Biochemist: The target is a DUF4183 domain-containing protein from Peribacillus, possibly just one domain of it: MPKRVVAYEFYAVANGCQRVFVEEDGITDIEKQVIPDPAKVSYMNLFINGVLQPHDNYTVEAGKLTLNTVDAPITGTPIILQTIII

The starting binder is a nanobody, numbered sequentially along its chain: QVQLQESGGGLVQPGGSLRLSCAASGSISGAIYLGWYRQAPGKQRELVAAIIGKTKLMYADSVKGRFTISRDNAKNTVYLQMNSLKPEDTAVYYCTALFPGEVEDYWGQGTQVTVSS

The two are predicted to dock like this:
């Protein structure tokens, strides 16, 4: 049987210096914001300003996203962690 | 697909006021992010103001206390009230929006604001 695909996103907006994001940093007044354990999902994509990031540019742990980019994203930059479960 | 159209720019004297409008071709009530950016000649584009989610507001330090972002969901319109304008506010102002399930925000074509004697 084909497996159900589930996709959801964590959304945050950069403040110019922040590199570590927790679930409370997400846009919680729209929907539940989850940063899952990577071992329990199929794969993840990180978008900064709409640009897909290589995996070396970030680290994910349950409840925590850490940016490893050279510079922190500038204020107002959308940060989107997409999670896919197949 | 959403189109954004800015209006309300123009020439104004220092200390004056302008109100920018951004009309969206579709609903803005569910937007993740609604924002105003500006770009002066020879400079990088910078955030001016944003509505994040439903109620959280963010302003650049340079405009805090002078500019106010707001929205009218019934009219699918975002506003930027600009008071106490200074020559350094001279720029093209762009409206932006990001919606759920999308990774790229939409951008308007921009409206020129010129603050000069």
């Amino acid at each position: 049987m084909p497996k159900r695909v589930v996709a959801y996103e964590f959304y945050a907006v950069a403040n110019g210096c922040q590199r570590v994001f927790v679930e409370e940093d997400g846009i919680t007044d729209i929907e539940k914001q989850v940063i899952p354990d990577p071992a329990k999902v199929s794969y993840m994509n990180l978008f900064i300003n709409g640009v897909l990031q290589p995996h070396d540019n970030y680290t994910v742990e349950a409840g925590k996203l850490t940016l490893n980019t050279v510079d922190a994203p500038i204020t107002g930059t959308p940060i989107i962690l997409q999670t896919i479960i197949i | 697909q959403v189109q954004l159209q800015e209006s309300g720019g123009g020439l104004v004297q220092p200390g004056g006021s302008l109100r920018l409008s951004c009309a969206a071709s579709g609903s803005i009530s569910g937007a993740i992010y609604l924002g105003w950016y500006r770009q002066a000649p020879g400079k990088q584009r910078e955030l001016v103001a944003a509505i994040i989610g439903k109620t959280k507001l963010m302003y650049a330090d340079s405009v805090k206390g002078r500019f106010t972002i707001s929205r009218d969901n019934a009219k699918n319109t975002v506003y930027l009230q600009m008071n106490s304008l200074k020559p350094e506010d001279t720029a093209v102002y762009y409206c932006t929006a990001l919606f759920p399930g999308e990774v790229e925000d939409y951008w308007g074509q921009g409206t020129q604001v010129t603050v000069s004697s």

Where does it sit?

Structural biologist: On a patch of target strands that includes Y11, V13, F47, T75, G76, P78 and I80, and on loops carrying I27, D29, I30 and E31. All three CDRs and some framework residues take part. The structures are predictions and every outcome is inferred from them, with nothing measured. Each mutant is compared with the parent sequence, the best design up to that point.

Biochemist: What does P100L do in CDR3, where the proline only grazes target Y11?

Structural biologist: Predicted affinity increases, and P100L enters the parent sequence. The leucine packs against target Y11 and E31, while binder L98 and the backbone of binder E102 also gain contact with Y11. Leucine probably covers surface that proline cannot reach, and it may free the loop to settle.

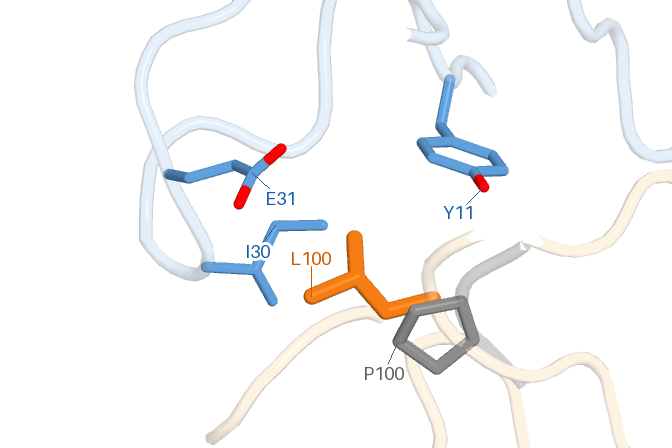
P100L beside target Y11, I30 and E31, with the old side chain gray, the new one orange and target residues blue. In every panel, a dashed line is a polar contact in that particular model; the discussion ignores those that don't recur across predictions.

Biochemist: And G53Y in CDR2? The glycine lies lightly against target I27, D29 and I30.

Structural biologist: The change is computed to be unfavorable. Tyrosine packs on target I27, T28 and I30 and hydrogen-bonds to D29, but binder K54 loses packing and a backbone hydrogen bond there, and binder L100 leaves target E31. The ring seems to win its contacts by displacing its neighbors.

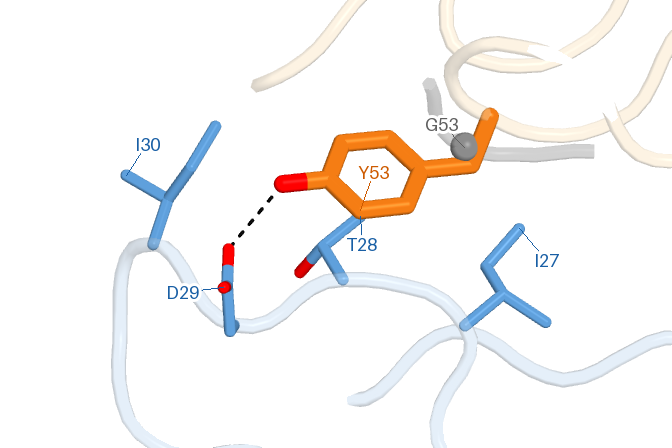
G53Y with target I27, T28, D29 and I30.

Biochemist: Binder L98, in CDR3, rests on target Y11 and I80. What about L98Y?

Structural biologist: This mutant is expected to be a much weaker binder. No reliable pose emerges, so there are no new contacts to read. A large ring with a hydroxyl may not fit among these hydrophobic side chains.

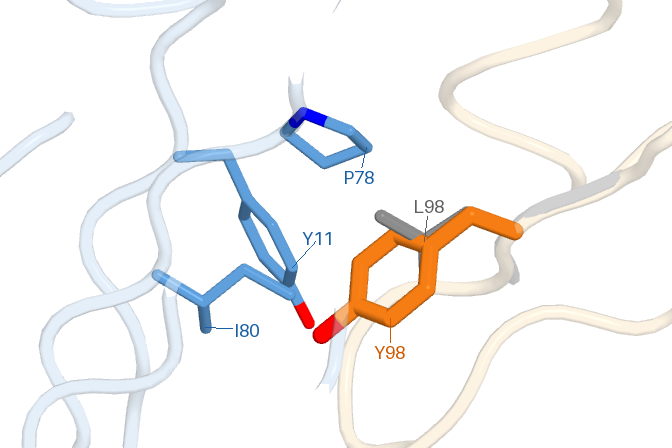
L98Y overlaid on the parent's pose, with target Y11, P78 and I80.

Biochemist: Binder G101 hydrogen-bonds to target Y11 through its backbone. How does G101L fare?

Structural biologist: Predicted affinity decreases. That bond survives, but binder L98 and E102 lose their contacts with Y11, and L100 loses target E31, despite gains elsewhere. The leucine adds no packing of its own, and I suspect CDR3 needs glycine's flexibility here.

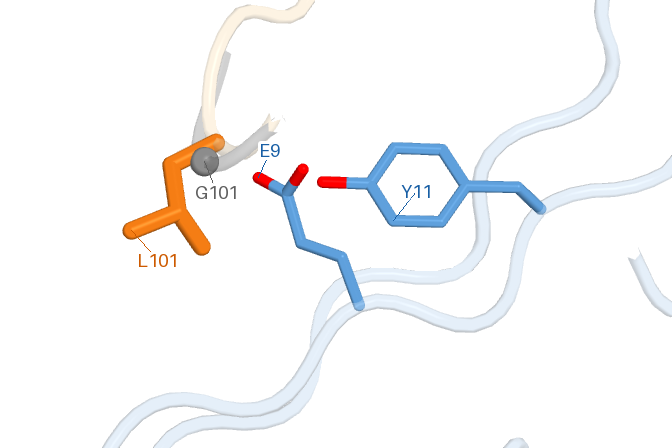
G101L with target E9 and Y11.

Biochemist: What if L98E puts an acid in place of the leucine against target Y11 and I80?

Structural biologist: That is computed to be strongly unfavorable, and the complex cannot be modelled with confidence. Burying a carboxylate against hydrophobic surface would strip away its water without supplying a partner, which is a plausible cause.

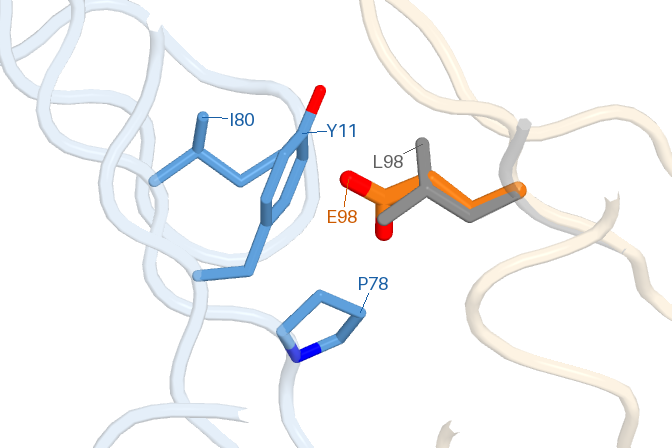
L98E overlaid on the parent's pose, with target Y11, P78 and I80.

Biochemist: In CDR1, Y33 packs on target V13 and hydrogen-bonds to the backbone of target G76. What happens with Y33H?

Structural biologist: Predicted affinity is essentially unchanged, so the parent sequence stays. Histidine makes both of the same contacts, which suggests that a smaller polar ring can do this job equally well.

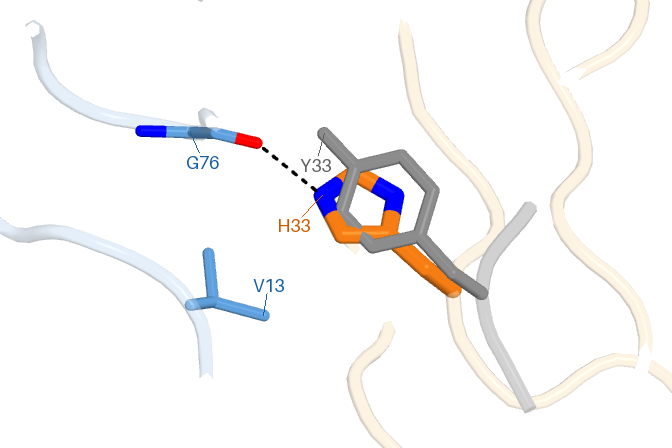
Y33H with target V13 and G76.

Biochemist: Next door, binder I32 lies against target Y11 and I30. Does I32Y matter?

Structural biologist: It is computed to be about neutral and is not kept. Tyrosine holds on to target Y11 and swaps I30 for I27, while binder L98 shifts from target Y11 and I80 to P78. It looks like an even trade of hydrophobic contacts.

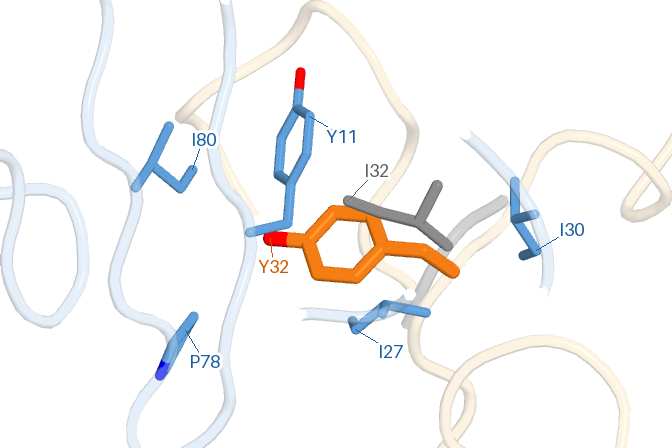
I32Y with target Y11, I27, I30, P78 and I80.

Biochemist: Take K54E, F99M and L100V together. K54 packs and hydrogen-bonds at target D29, F99 just brushes target Y11, and L100 packs on target Y11 and E31.

Structural biologist: The combination is expected to be a weaker binder. E54 keeps its backbone bond to target D29 but loses the bond to that residue's backbone. M99 makes no lasting contact, and V100 hardly reaches the target. An acid beside D29 and a shorter side chain at 100 could both hurt, but their effects cannot be separated.

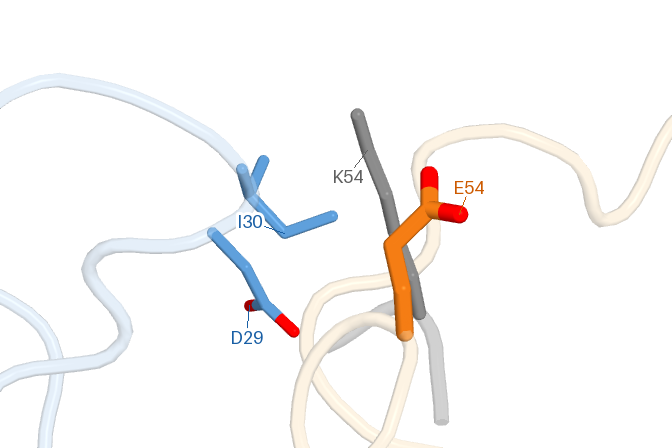
K54E with target D29 and I30.

Biochemist: And E102D, where the binder's backbone hydrogen-bonds to target Y11?

Structural biologist: Predicted affinity holds level, and the parent sequence keeps E102. Aspartate makes the same bond, as one might expect when the contact comes from the main chain.

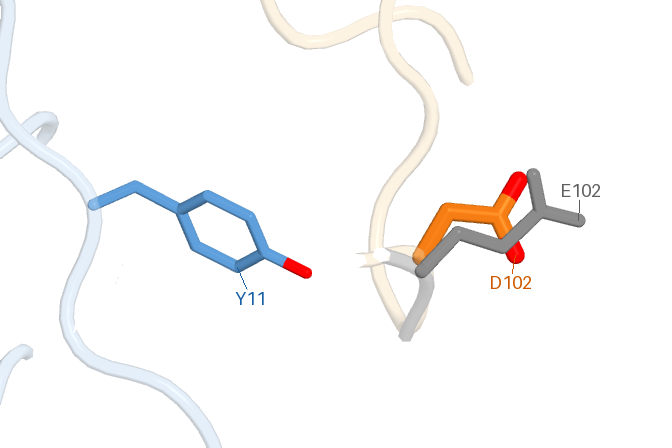
E102D with target Y11.

Biochemist: What does L100F do to the leucine's packing site on target Y11 and E31?

Structural biologist: The change is computed to be unfavorable. Phenylalanine keeps both contacts and adds target I30, so the contacts do not explain the result. The rigid ring may simply fit less comfortably than leucine.

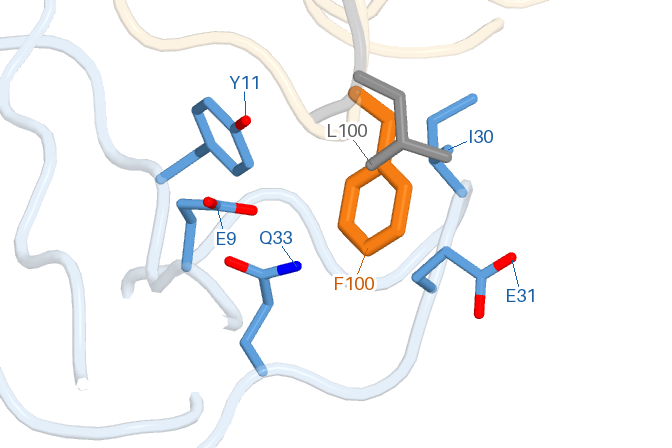
L100F with target E9, Y11, I30, E31 and Q33.

Biochemist: How about Y33K, replacing the tyrosine that meets target V13 and the G76 backbone?

Structural biologist: This mutant is expected to be a stronger binder and becomes the parent sequence. Lysine preserves both contacts. Binder I32 gains target I27, binder K54 gains target I30, and binder L98 moves from target Y11 to P78, though a few other contacts lapse. Tyrosine and histidine bond to G76 too, so the advantage may lie in a flexible chain that reaches the carbonyl while letting its neighbors adjust.

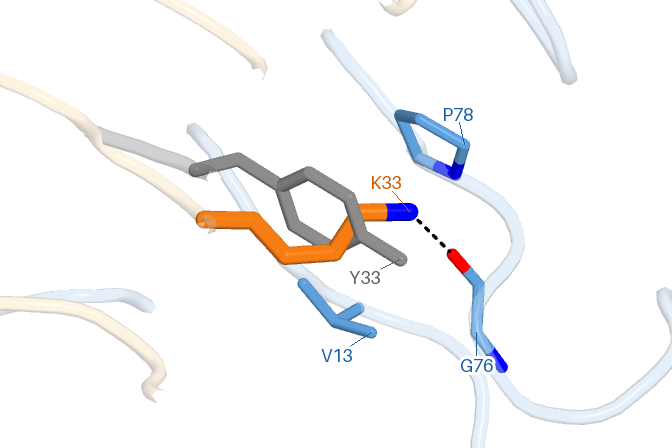
Y33K with target V13, G76 and P78.

Biochemist: Consider I52Y, K54R and L100R in one mutant. I52 packs on target V13 and I27, K54 engages target D29 and I30, and L100 covers target Y11 and E31.

Structural biologist: Predicted affinity barely moves, and none is carried forward. Y52 adds packing and a hydrogen bond at target G76, while binder K33 loses both G76 and V13. R54 behaves like the lysine, and R100 trades packing for a salt bridge with target E31. Gains and losses may cancel, with positions 52 and 33 apparently competing for G76.

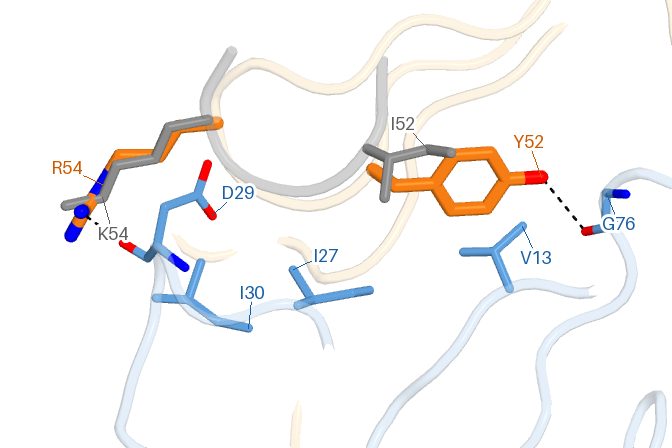
I52Y and K54R with target V13, I27, D29, I30 and G76.

Biochemist: In this parent sequence, M58 of CDR2 only skims target V13, A14 and T75. What about M58F?

Structural biologist: It is computed to make little difference, so methionine stays. The ring packs on target T75, but binder V103 loses target I80. Extra bulk here seems to offer no net benefit.

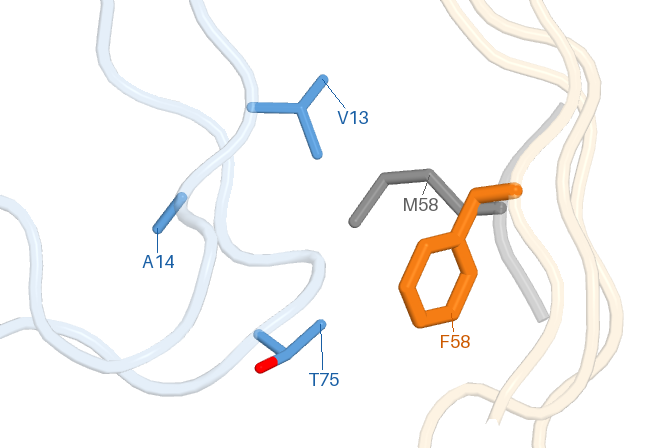
M58F with target V13, A14 and T75.

Biochemist: Binder L98 now sits on target P78. How does L98F compare?

Structural biologist: Predicted affinity decreases, even though phenylalanine touches target Y11 and I80 as well as P78. The contacts alone do not account for that. The ring suits the hydrophobic surroundings chemically but may be too bulky, which would fit the tyrosine result.

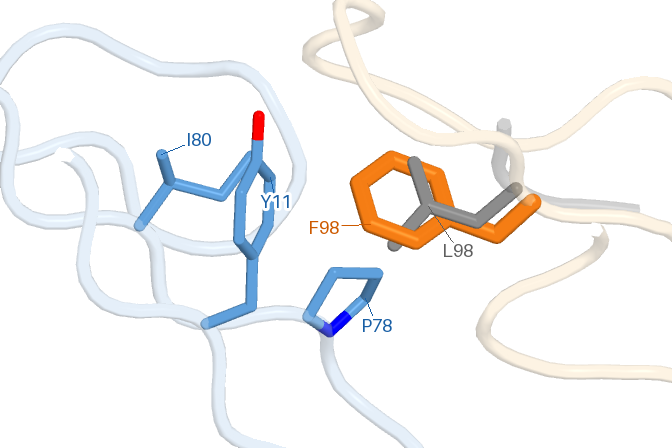
L98F with target Y11, P78 and I80.

Biochemist: Further along CDR3, D105 makes glancing contact with target N49 and P78. What does D105Q do?

Structural biologist: The change is computed to be favorable and joins the parent sequence. Glutamine packs on target P78, although binder K33 loses target V13 and binder V103 loses a backbone hydrogen bond with target G50. A longer, uncharged side chain probably lies against proline more easily than aspartate does.

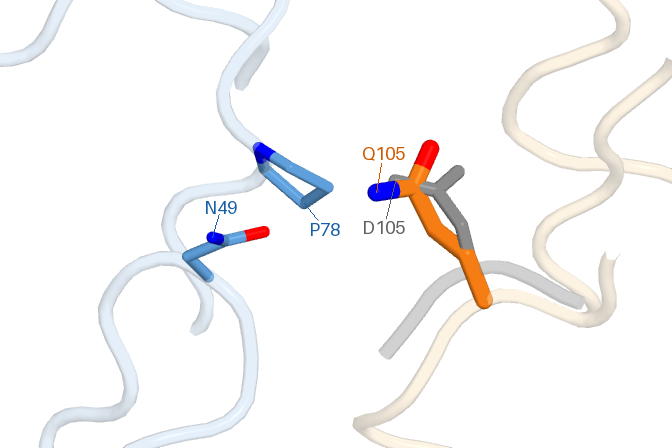
D105Q with target N49 and P78.

Biochemist: With binder L98 against target P78 and I80, what happens in L98I?

Structural biologist: Predicted affinity decreases sharply. Isoleucine keeps target P78 but loses I80, and binder I32 comes away from target I27 and I30. New bonds from binder T55 to target D29 do not compensate. The two residues are isomers, so shape is the likely issue: branching next to the backbone may disturb how the loops sit.

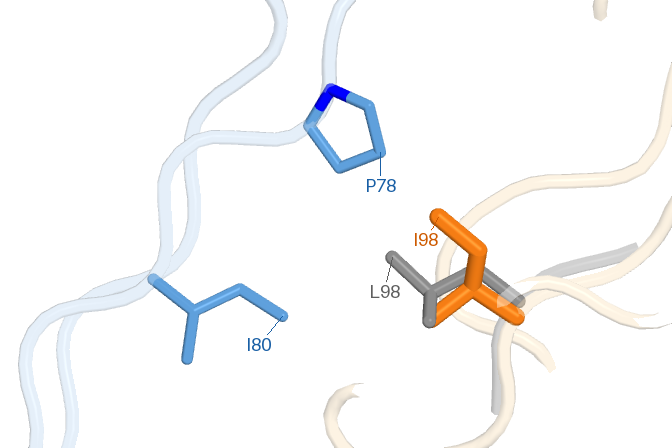
L98I with target P78 and I80.

Biochemist: Binder V103 packs on target F47 and I80. And V103Y?

Structural biologist: The mutant is expected to bind about as well as the parent sequence, which stays as it is. Tyrosine keeps that packing and also packs and hydrogen-bonds with target E9 and Q82. Why this brings no gain is unclear, though such bonds may only replace ones made with water.

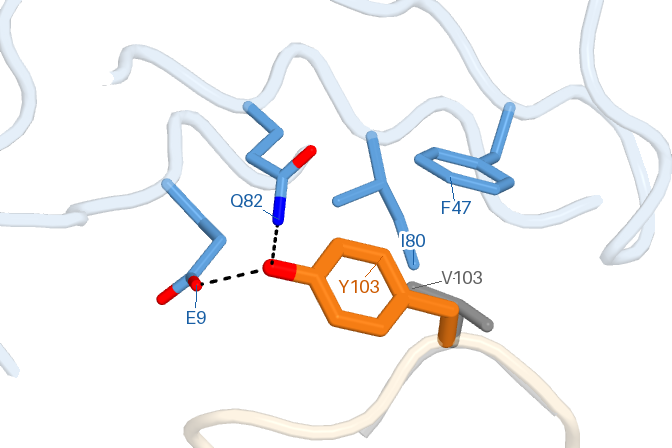
V103Y with target E9, F47, I80 and Q82.

Biochemist: What about G30M, I52L and V103H together? Binder G30 has no consistent contact, I52 lies on target V13 and I27, and V103 on target F47 and I80.

Structural biologist: Predicted affinity increases, and all three enter the parent sequence. Binder M30 grazes target I30, and L52 packs as isoleucine did. H103 keeps F47 and I80, hydrogen-bonds to target E9 and restores the backbone bond with target G50. Binder T55 bonds to target D29, while binder K54 loses a bond there and L98 loses target I80. Histidine plausibly suits this partly polar spot, but no single change can be credited.

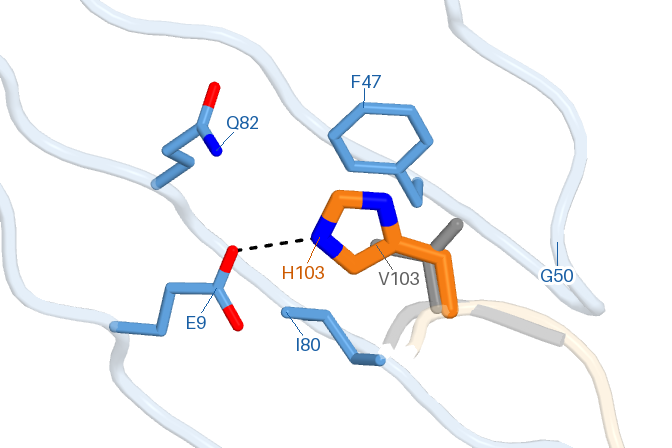
V103H with target E9, F47, G50, I80 and Q82.

Biochemist: And L52H, where the leucine packs on target V13 and I27?

Structural biologist: That is computed to be unfavorable. Histidine keeps V13 but loses I27, and framework Y37 of the binder loses its hydrogen bond to the target G76 backbone. Isoleucine, leucine and tyrosine all reach both hydrophobic residues, so the compact polar ring probably spans them poorly.

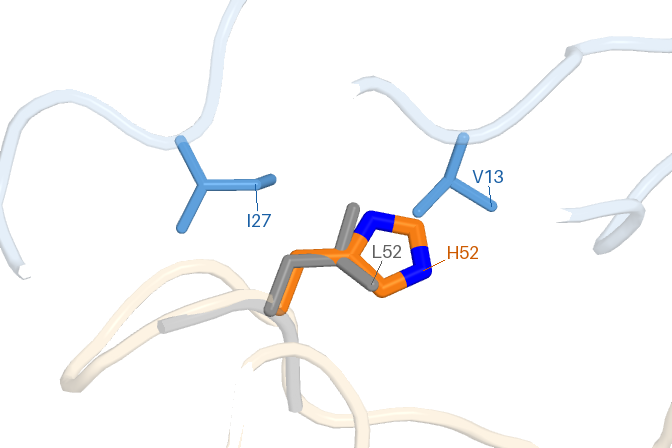
L52H with target V13 and I27.

Biochemist: Which design comes out best overall?

Structural biologist: The one carrying G30M, Y33K, I52L, P100L, V103H and D105Q. Its interface is modelled with confidence, and it is expected to be a much stronger binder than the starting nanobody: QVQLQESGGGLVQPGGSLRLSCAASGSISMAIKLGWYRQAPGKQRELVAAILGKTKLMYADSVKGRFTISRDNAKNTVYLQMNSLKPEDTAVYYCTALFLGEHEQYWGQGTQVTVSS

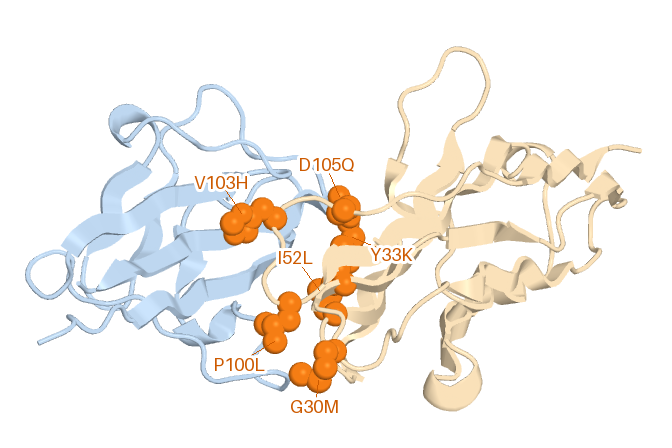
The whole final complex, with the target pale blue, the binder pale orange and side chains that differ from the start as orange spheres.

Biochemist: So what does this target want from a binder?

Structural biologist: The predictions favor well-fitted hydrophobic side chains, supported by hydrogen bonds that often involve backbone. Binder position 98 is the most demanding, preferring leucine against target P78. Leucine at 100 covers target Y11, I30 and E31, with binder I32 alongside, and an aliphatic residue at 52 spans target V13 and I27.

Among the polar positions, the predictions favor lysine at 33, which shares the target G76 backbone with binder Y37, and uncharged glutamine at 105 beside target P78. Binder K54 and T55 hold target D29. Position 103 packs on target F47 and I80 and accepts a polar ring that reaches E9.

They disfavor bulky replacements for the binder's glycines at 53 and 101, histidine at 52, phenylalanine at 100, and aromatic, acidic or beta-branched residues at 98. Larger side chains often add contacts here without raising predicted affinity, so fit appears to matter more than size.